A lone arginine, with a tyrosine nearby on either side, marked the binding site on this YHS domain-containing protein from Xanthomonadales. All complexes described here were modelled, and the binding outcomes were predicted from those models rather than measured.

Target sequence: MTHPNLTRWLGLLLLLSTFTAQAVDEVFSTEDGALRGYDVVAYHTEHKPVLGSAAITHPWNGVTWRFANEANRDRFAADPQRYAPQYGGYCAYGTSRGYKVSTQPEAFAIVDGKLYLNYNTEVQKTWNQDQPTFIQQANQVWQTLEDQPYEKEAK

Starting minibinder: QEEEELRRLEKFARKFLEVLRRRRRGGLRELMREALEEFRENANSYKVRLAPDLIEDMLNADEDDEASIEFYIEIFAQMERRARRELEELQQ

Co-folded model of the target and the binder:
């Protein structure tokens, strides 16, 4: 017969183990929030990187998103998946090869209404050589990579 | 079986990092060819299967593309760290 205290400790231990098994780092973020603090809606509407404000934010998918103006924040809040980047904003080319890799704001593309980011503009050139293939591969890989930790890059 | 594959992956990642970080292009193609042979008939894990694709990308790339070297350094650094972490988990 187990003591009541032993039963409560076993339950606490199981809860702790379930928390440690949860997915992490689904969205590429820095100290400035998702996507290095760049306005995700502006990519779709202005077709260029636009830095967001620390004062204009919306929490979504475990991270803080910054916006250049309240209209963009409100658009995102109403339909986050419409504007969110593919592969959590990690490098689209890197994702096709099984790795979560950081991205730079200038290395982006909108393809069929979807936002893709890459490590830098040179990797973007490689990715541009065969977007359909790399997208198809990354879509398959992301199903298992999505929940894996980001192996933080050296500074 | 899985442990051996992870150890091979970590070993090749470390070798690639040494060559790429020092910008020593001599022997890089031979190292790539050795890696492709080592991983050609490996198990169907996504980790092993994706390594040959990455190595083939590098073989087909222009060796003078200095702007992409930092990207490949980051990839192999992550490959090494991931293999090491998973090896430690298997030993528990």
């Amino acid at each position: 017969m187990t003591h009541p205290n032993l039963t409560r400790w076993l339950g606490l231990l199981l809860l702790l183990s379930t928390f440690t098994a949860q997915a992490v780092d689904e969205v590429f973020s820095t100290e400035d929030g998702a996507l290095r603090g760049y306005d995700v809606v502006a990519y779709h509407t202005e077709h260029k990187p636009v830095l967001g404000s620390a004062a204009i934010t919306h929490p979504w998918n475990g991270v803080t998103w910054r916006f250049a103006n309240e209209a963009n924040r409100d658009r995102f809040a109403a339909d986050p998946q419409r504007y969110a980047p593919q592969y959590g904003g990690y490098c689209a080319y890197g994702t096709s090869r099984g790795y979560k890799v950081s991205t730079q704001p200038e290395a982006f593309a909108i393809v069929d209404g979807k936002l893709y980011l890459n490590y830098n503009t040179e990797v973007q050139k490689t990715w541009n050589q065969d977007q359909p293939t790399f997208i198809q591969q990354a879509n398959q890989v992301w199903q298992t990579l999505e929940d894996q930790p980001y192996e933080k890059e050296a500074k | 079986q899985e442990e051996e594959e992870l150890r091979r992956l970590e070993k090749f990642a470390r070798k690639f990092l040494e060559v790429l970080r020092r910008r020593r292009r001599g022997g890089l193609r031979e190292l790539m060819r050795e890696a492709l042979e080592e991983f050609r008939e490996n198990a169907n894990s996504y980790k092993v299967r994706l390594a040959p694709d990455l190595i083939e990308d590098m073989l087909n790339a222009d060796e003078d593309d200095e702007a992409s070297i930092e990207f490949y350094i980051e990839i192999f650094a992550q490959m090494e760290r991931r293999a090491r972490r998973e090896l430690e988990e298997l030993q528990q």

The binder's third helix lay against that arginine, the target's Arg97, while its fourth ran past Tyr93, Tyr99, Val101 and Tyr119. Below, residues numbered up to 85 belong to the binder and those from 93 onward to the target. Each variant was made from, and compared with, the best design so far, called the incumbent.

The first variant combined M79L and R82Q in helix 4. Both original residues packed on the target's Tyr99, and Arg82 also hydrogen-bonded to the Gly98 backbone. The pair was predicted to diminish binding. Leu79 stayed on Tyr99, but Gln82 only grazed Pro149, the pose shifted, and Gln78 left Tyr99. Poorer coverage of that ring may have been responsible.

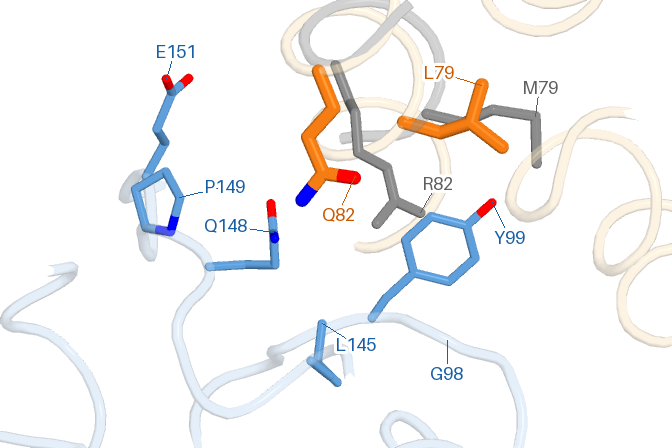
R82Q and M79L near the target's Gly98, Tyr99 and Pro149, with old side chains gray, new ones orange and target residues blue. Only one of the repeated predictions is pictured each time, with dashes for its possible hydrogen bonds; some don't hold up in repeat predictions, and the text doesn't count them.

A67K and I75F replaced an alanine resting on the target's Glu122 and an isoleucine lying on Tyr99 and Val101. This variant ranked higher and became the incumbent. Phe75 kept both partners and added Gly94 and Arg97, Lys67 formed a backbone hydrogen bond to Asn120, and Glu74 now bonded to the Ser102 backbone. The larger ring plausibly filled the space beside the glycine better, although neither edit was tested alone.

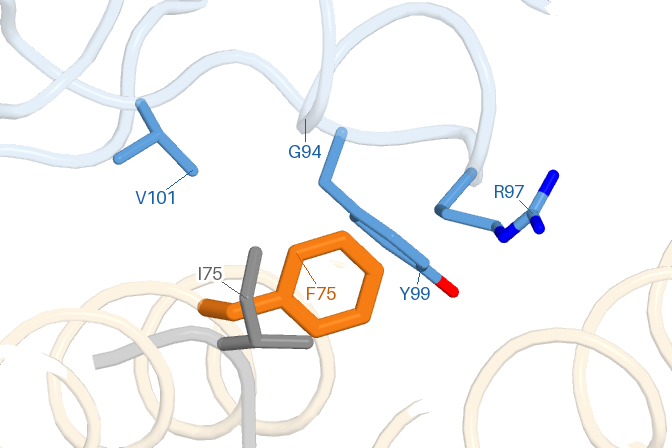
I75F among the target's Gly94, Arg97, Tyr99 and Val101.

R7E altered a helix 1 residue with no steady target contact, while R81K replaced an arginine that packed on Glu151 and bonded to its backbone. Together they were predicted to be harmless, and the incumbent stayed. Glu7 remained clear of the target, and Lys81 kept the packing without the hydrogen bond, suggesting that this bond was dispensable.

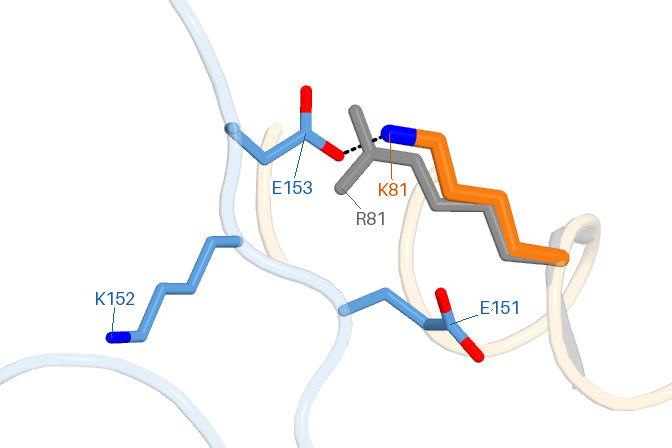
R81K beside the target's Glu151, Lys152 and Glu153.

The next variant carried D53Q and F75E. Asp53 had leaned on the target's Arg97, and Phe75 on Gly94, Arg97, Tyr99 and Val101. The edits were predicted to impair binding severely. Gln53 still touched Arg97, whereas Glu75 lost it and kept the other partners. Placing a carboxylate on this largely nonpolar patch probably carried a desolvation cost, and removing the charge at position 53 may have added to it.

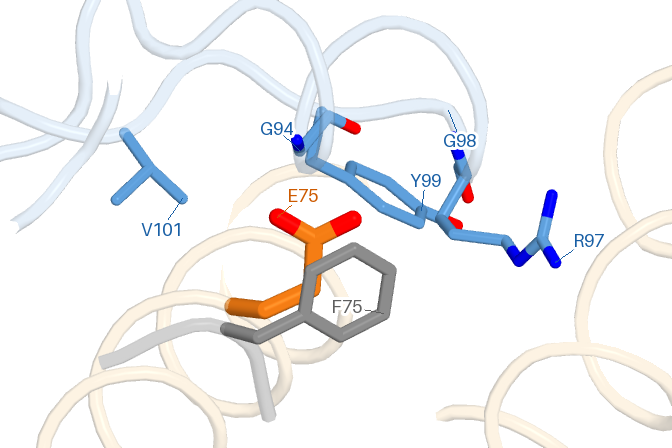
F75E against the target's Gly94, Arg97, Tyr99 and Val101.

L50P was paired with E74L. Leu50 packed on Arg97, while Glu74 lay against Val101 and Ser102 and hydrogen-bonded to Tyr150 and to both the backbone and side chain of Ser102. This variant ranked far lower. Pro50 scarcely reached Arg97 and Tyr99, and Leu74 turned to Tyr119 and Glu153. Leucine could not replace the glutamate's hydrogen bonds, and proline may also have disturbed helix 3.

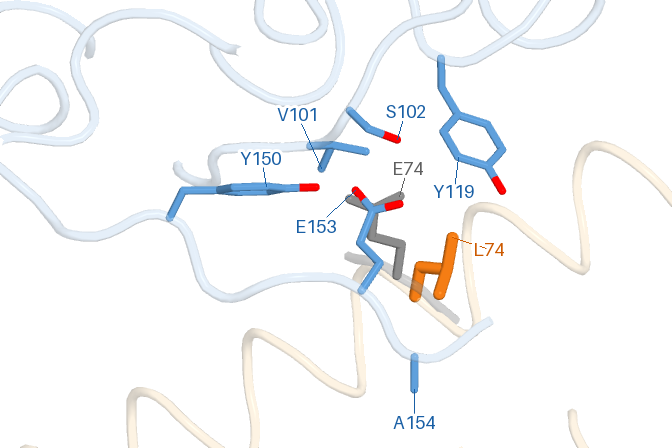
E74L near the target's Val101, Ser102, Tyr119, Tyr150 and Glu153.

D57F removed an aspartate that formed a salt bridge with the target's Arg97 and packed on and hydrogen-bonded to Tyr93. Its companion, E70I, replaced a glutamate resting on Tyr119. The combination was expected to hurt badly. Ile70 kept its contact, but Phe57 merely brushed Arg97, and Asp53 and Leu54 also came away from that arginine. The aspartate had probably anchored this stretch of helix 3.

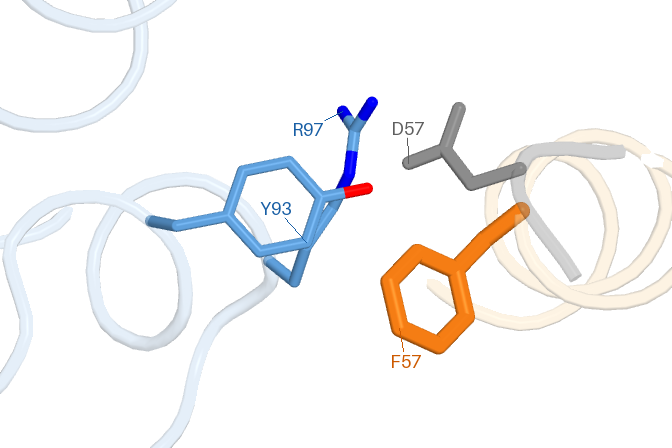
D57F facing the target's Tyr93 and Arg97.

F71H and R85A were tested together. Phe71 nestled among Tyr93, Gly94, Val101, Tyr119 and Val123, while Arg85 bonded to Gln148, packed on Pro149 and formed a salt bridge with Glu151. Predicted binding diminished sharply. In a shifted pose, His71 retained only Tyr119 and Val123, Ala85 hardly touched Glu151, and Glu74 lost its bonds to Ser102. The smaller, more polar ring likely suited the hydrophobic pocket poorly, though the missing salt bridge could also have mattered.

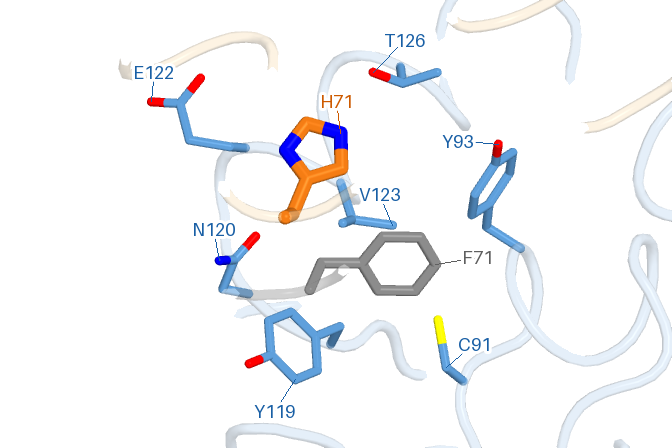
F71H near the target's Tyr93, Tyr119 and Val123.

E74Q made an amide of the carboxylate bonded to Ser102 and Tyr150, and M79E replaced the methionine on Tyr99. The variant ranked far below the incumbent. Its placement on the target was too uncertain for contacts to be assigned. A weaker hydrogen-bond acceptor at position 74 and a new charge against Tyr99 were both possible causes.

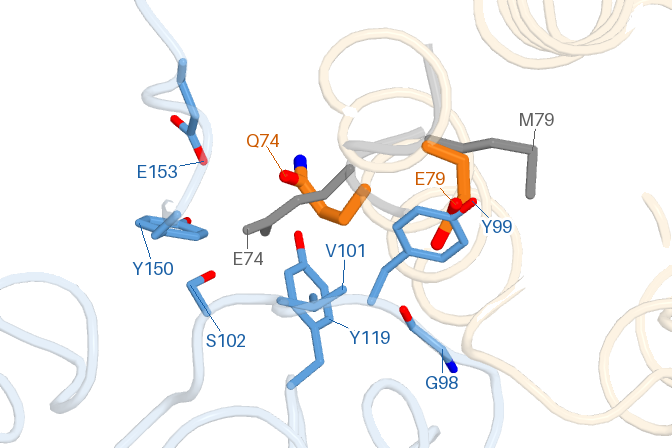
E74Q and M79E laid onto the incumbent's pose, near the target's Tyr99, Ser102 and Tyr150.

K67N and E74F replaced the lysine with the backbone bond to Asn120 and, again, the glutamate engaging Ser102 and Tyr150. They were predicted to be very harmful. Asn67 packed on Glu122 instead, Phe74 touched only Glu153, and neighbouring Glu70 and Phe71 lost Tyr119 and Gly94, respectively. As with leucine, a nonpolar side chain at position 74 apparently could not stand in for the polar network.

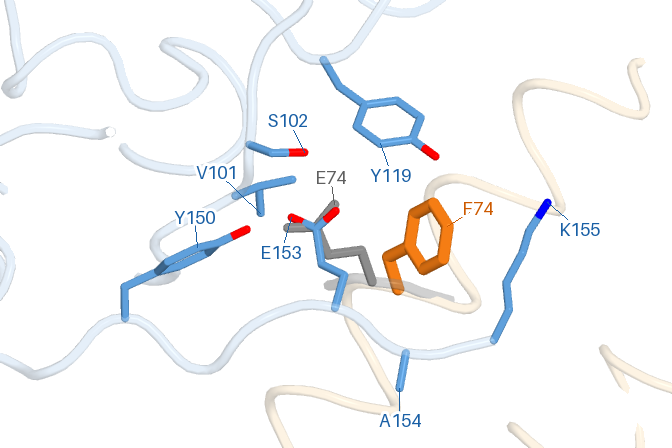
E74F near the target's Ser102, Tyr150 and Glu153.

F71L changed the ring in the pocket between the target's Tyr93 and Tyr119, and R82Y changed an arginine that now packed on Tyr99 and Gln148. This pair was predicted to impair binding. Leu71 held the pocket contacts except Gly94, while Tyr82 found no steady partner. The pose shifted, bringing the binder's Tyr46 and Lys47 to Gly98 but costing Glu74 its bond to the Ser102 backbone. The new contacts seemingly did not make up for a less well seated helix 4.

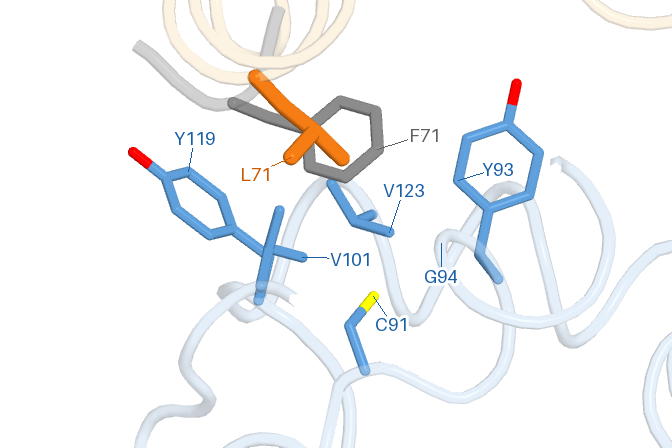
F71L among the target's Tyr93, Gly94, Val101, Tyr119 and Val123.

D53A and L54R altered adjacent helix 3 residues that both packed on the target's Arg97. The variant ranked lower. Ala53 no longer made a steady contact, and Arg54 lay against Arg97. Removing an acid and adding a base probably made the surroundings of that positive side chain less favorable.

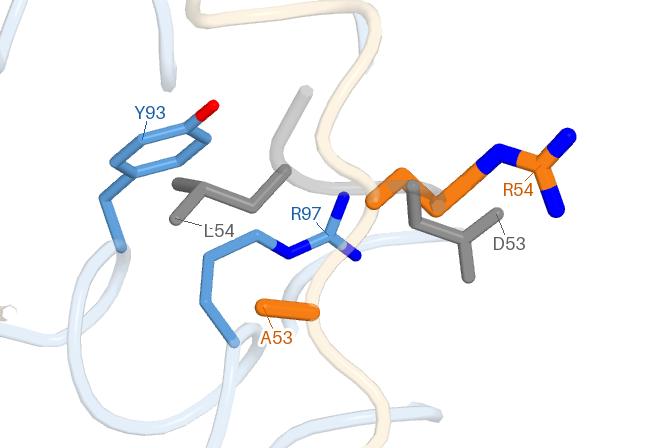
L54R and D53A beside the target's Tyr93 and Arg97.

Q78H was combined with R82I. Gln78 packed on Tyr99, Tyr150 and Glu151 and bonded to the Glu151 backbone, while Arg82 rested on Tyr99 and Gln148. These edits were expected to hurt. Ile82 kept both partners, but His78 retained only Tyr150 and bonded to the Lys100 backbone instead. Glu74 also lost its packing on Ser102, and Phe75 on Gly94. The rigid imidazole may have fitted between the target's loops less well than glutamine.

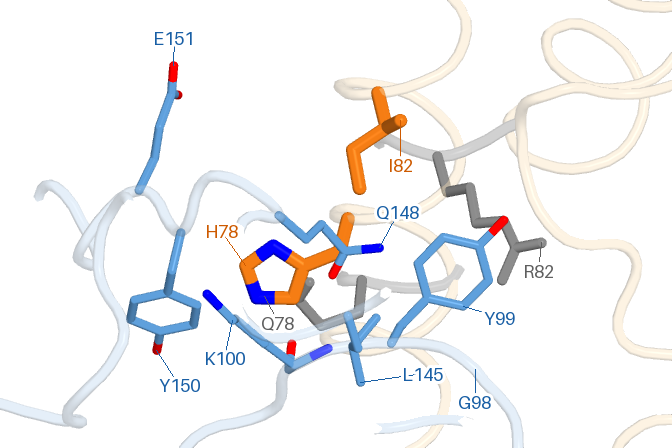
Q78H and R82I near the target's Tyr99, Lys100, Gln148, Tyr150 and Glu151.

S68L replaced a serine that only skimmed Glu122, and R81A truncated the arginine that packed on Glu151 and bonded to its backbone. The pair was predicted to boost binding, and this variant became the incumbent. Leu68 packed on Glu122 and Val123, and Ala81 still touched Glu151. Elsewhere, Glu74 gained Tyr119, Ala77 met Ala154, and Arg21 bonded to the Lys155 backbone. Leucine may have extended the hydrophobic contact while alanine made room for the target's C-terminal tail, but their contributions could not be separated.

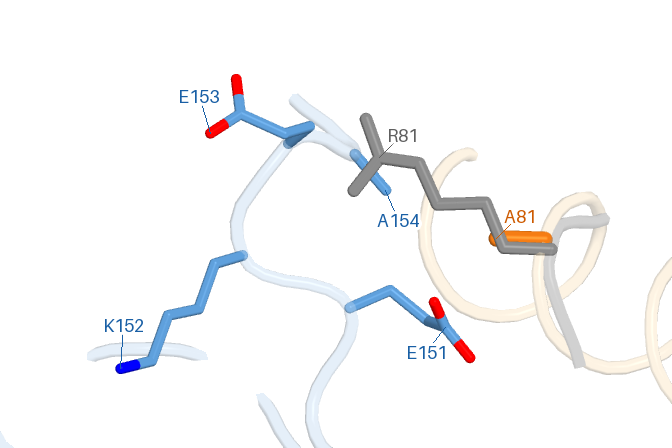
R81A beside the target's Glu151, Lys152, Glu153 and Ala154.

L54A shortened a leucine that now packed on both Tyr93 and Arg97. With it came K67E, reversing the charge of a lysine that lay on Glu122 and made the backbone bond to Asn120. The variant ranked lower. Ala54 kept only Arg97, and Glu67 preserved both contacts while putting a like charge near Glu122. Leu50 also lost Arg97, and Leu68 lost Glu122 and Val123. Looser packing or charge repulsion could have explained the drop.

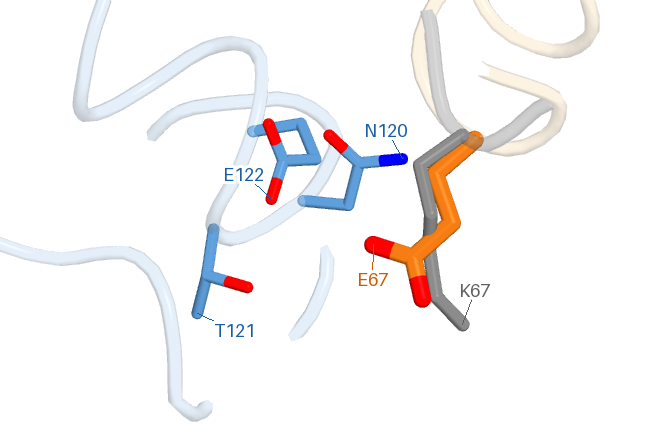
K67E near the target's Asn120, Thr121 and Glu122.

K67E was then paired with D53E, which lengthened the acid resting on the target's Arg97. Predicted binding was essentially unchanged, and the incumbent was retained. Glu53 stayed on Arg97, although Leu50 again left it, and Glu67 kept its backbone bond despite the nearby like charge. The charge at position 67 therefore seemed to matter little, making L54A the likelier cause of the preceding drop.

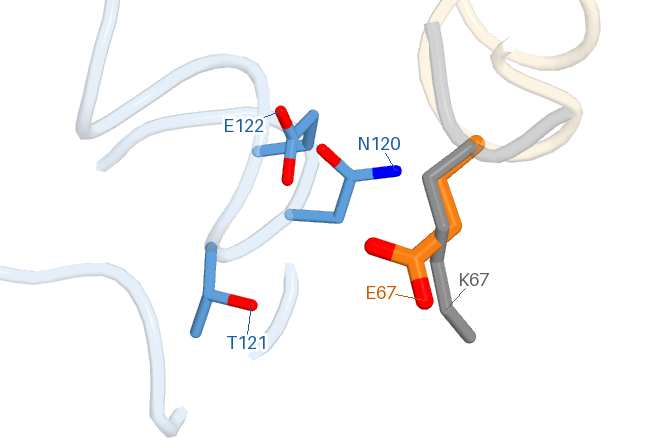
K67E alongside the target's Asn120, Thr121 and Glu122.

Y46H and I73F changed residues that made only glancing contact with the target's Thr144 and Lys155, respectively. They were predicted to diminish binding greatly. Neither new side chain had a steady partner. Arg21 and Gln78 lost their bonds to the target's tail, and Leu54 left Tyr93. The edited residues' own contacts did not explain so large an effect, which may have arisen from altered packing within the binder.

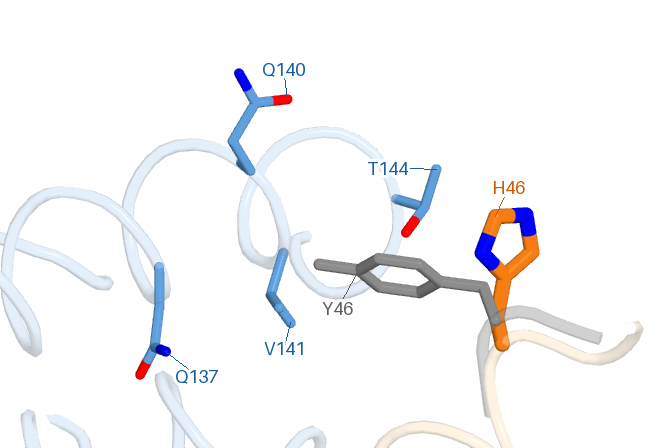
Y46H near the target's Gln140, Val141 and Thr144.

F71L returned in combination with E74Y, replacing both the ring in the pocket between Tyr93 and Tyr119 and the glutamate bonded to Ser102 and Tyr150. This variant ranked far lower. Leu71 reached only Tyr119 and Val123, and Tyr74 packed on Val101 and Glu153 without the glutamate's hydrogen bonds. Lys67 also lost its bond to Asn120. An underfilled pocket and a broken polar network probably both contributed.

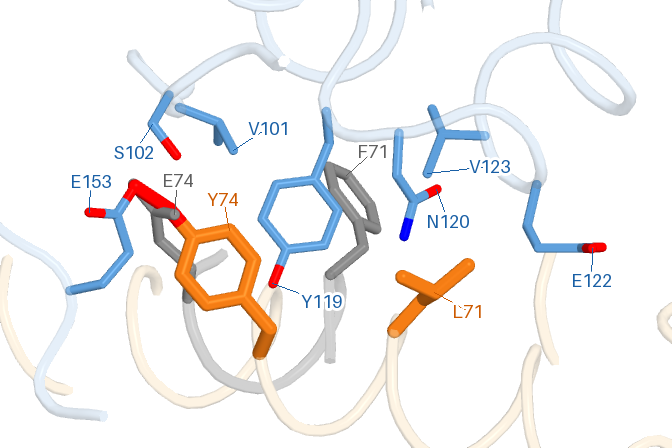
E74Y and F71L near the target's Val101, Ser102, Tyr119, Val123 and Glu153.

The best design overall carried A67K, S68L, I75F and R81A. It ranked far above the starting design, and its interface was predicted with confidence.

Final sequence: QEEEELRRLEKFARKFLEVLRRRRRGGLRELMREALEEFRENANSYKVRLAPDLIEDMLNADEDDEKLIEFYIEFFAQMEARARRELEELQQ

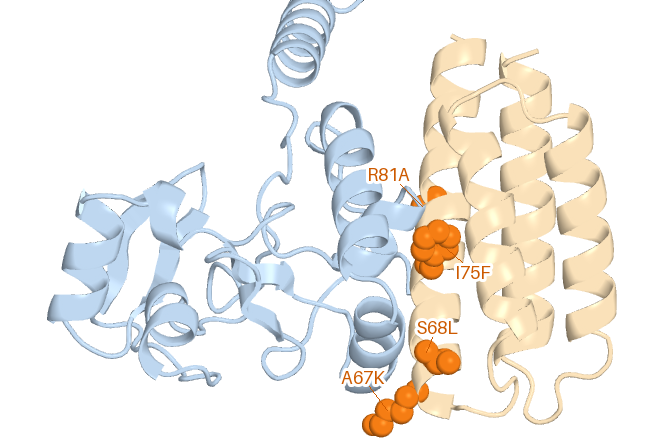
The final complex, with the target pale blue, the binder pale orange and side chains that differ from the start shown as orange spheres.

Because all edits came in pairs, preferences at single positions remained inferences. The predictions favored a hydrophobic core on helix 4, with phenylalanine at 71 between the target's Tyr93 and Tyr119, phenylalanine at 75 over Gly94, Tyr99 and Val101, and leucine at 68 against Val123. Beside that core they favored glutamate at 74, bonded to Ser102 and Tyr150, since every variant replacing it ranked far lower. Around the target's Arg97, they favored aspartate at 57, either acid at 53, and leucines at 50 and 54. Gln78, Met79, Arg82 and Arg85 covered Tyr99 and the loop from Gln148 to Glu151 and were best retained, whereas position 81 accepted a small side chain and position 67 either charge.

The predictions disfavored acids against the Tyr99 and Val101 patch, smaller or more polar residues at 71, and positive charge or proline beside Arg97. They also argued against trading the hydrogen bonds at 57 and 74 for hydrophobic bulk, or treating peripheral positions such as 46 and 73 as free to change.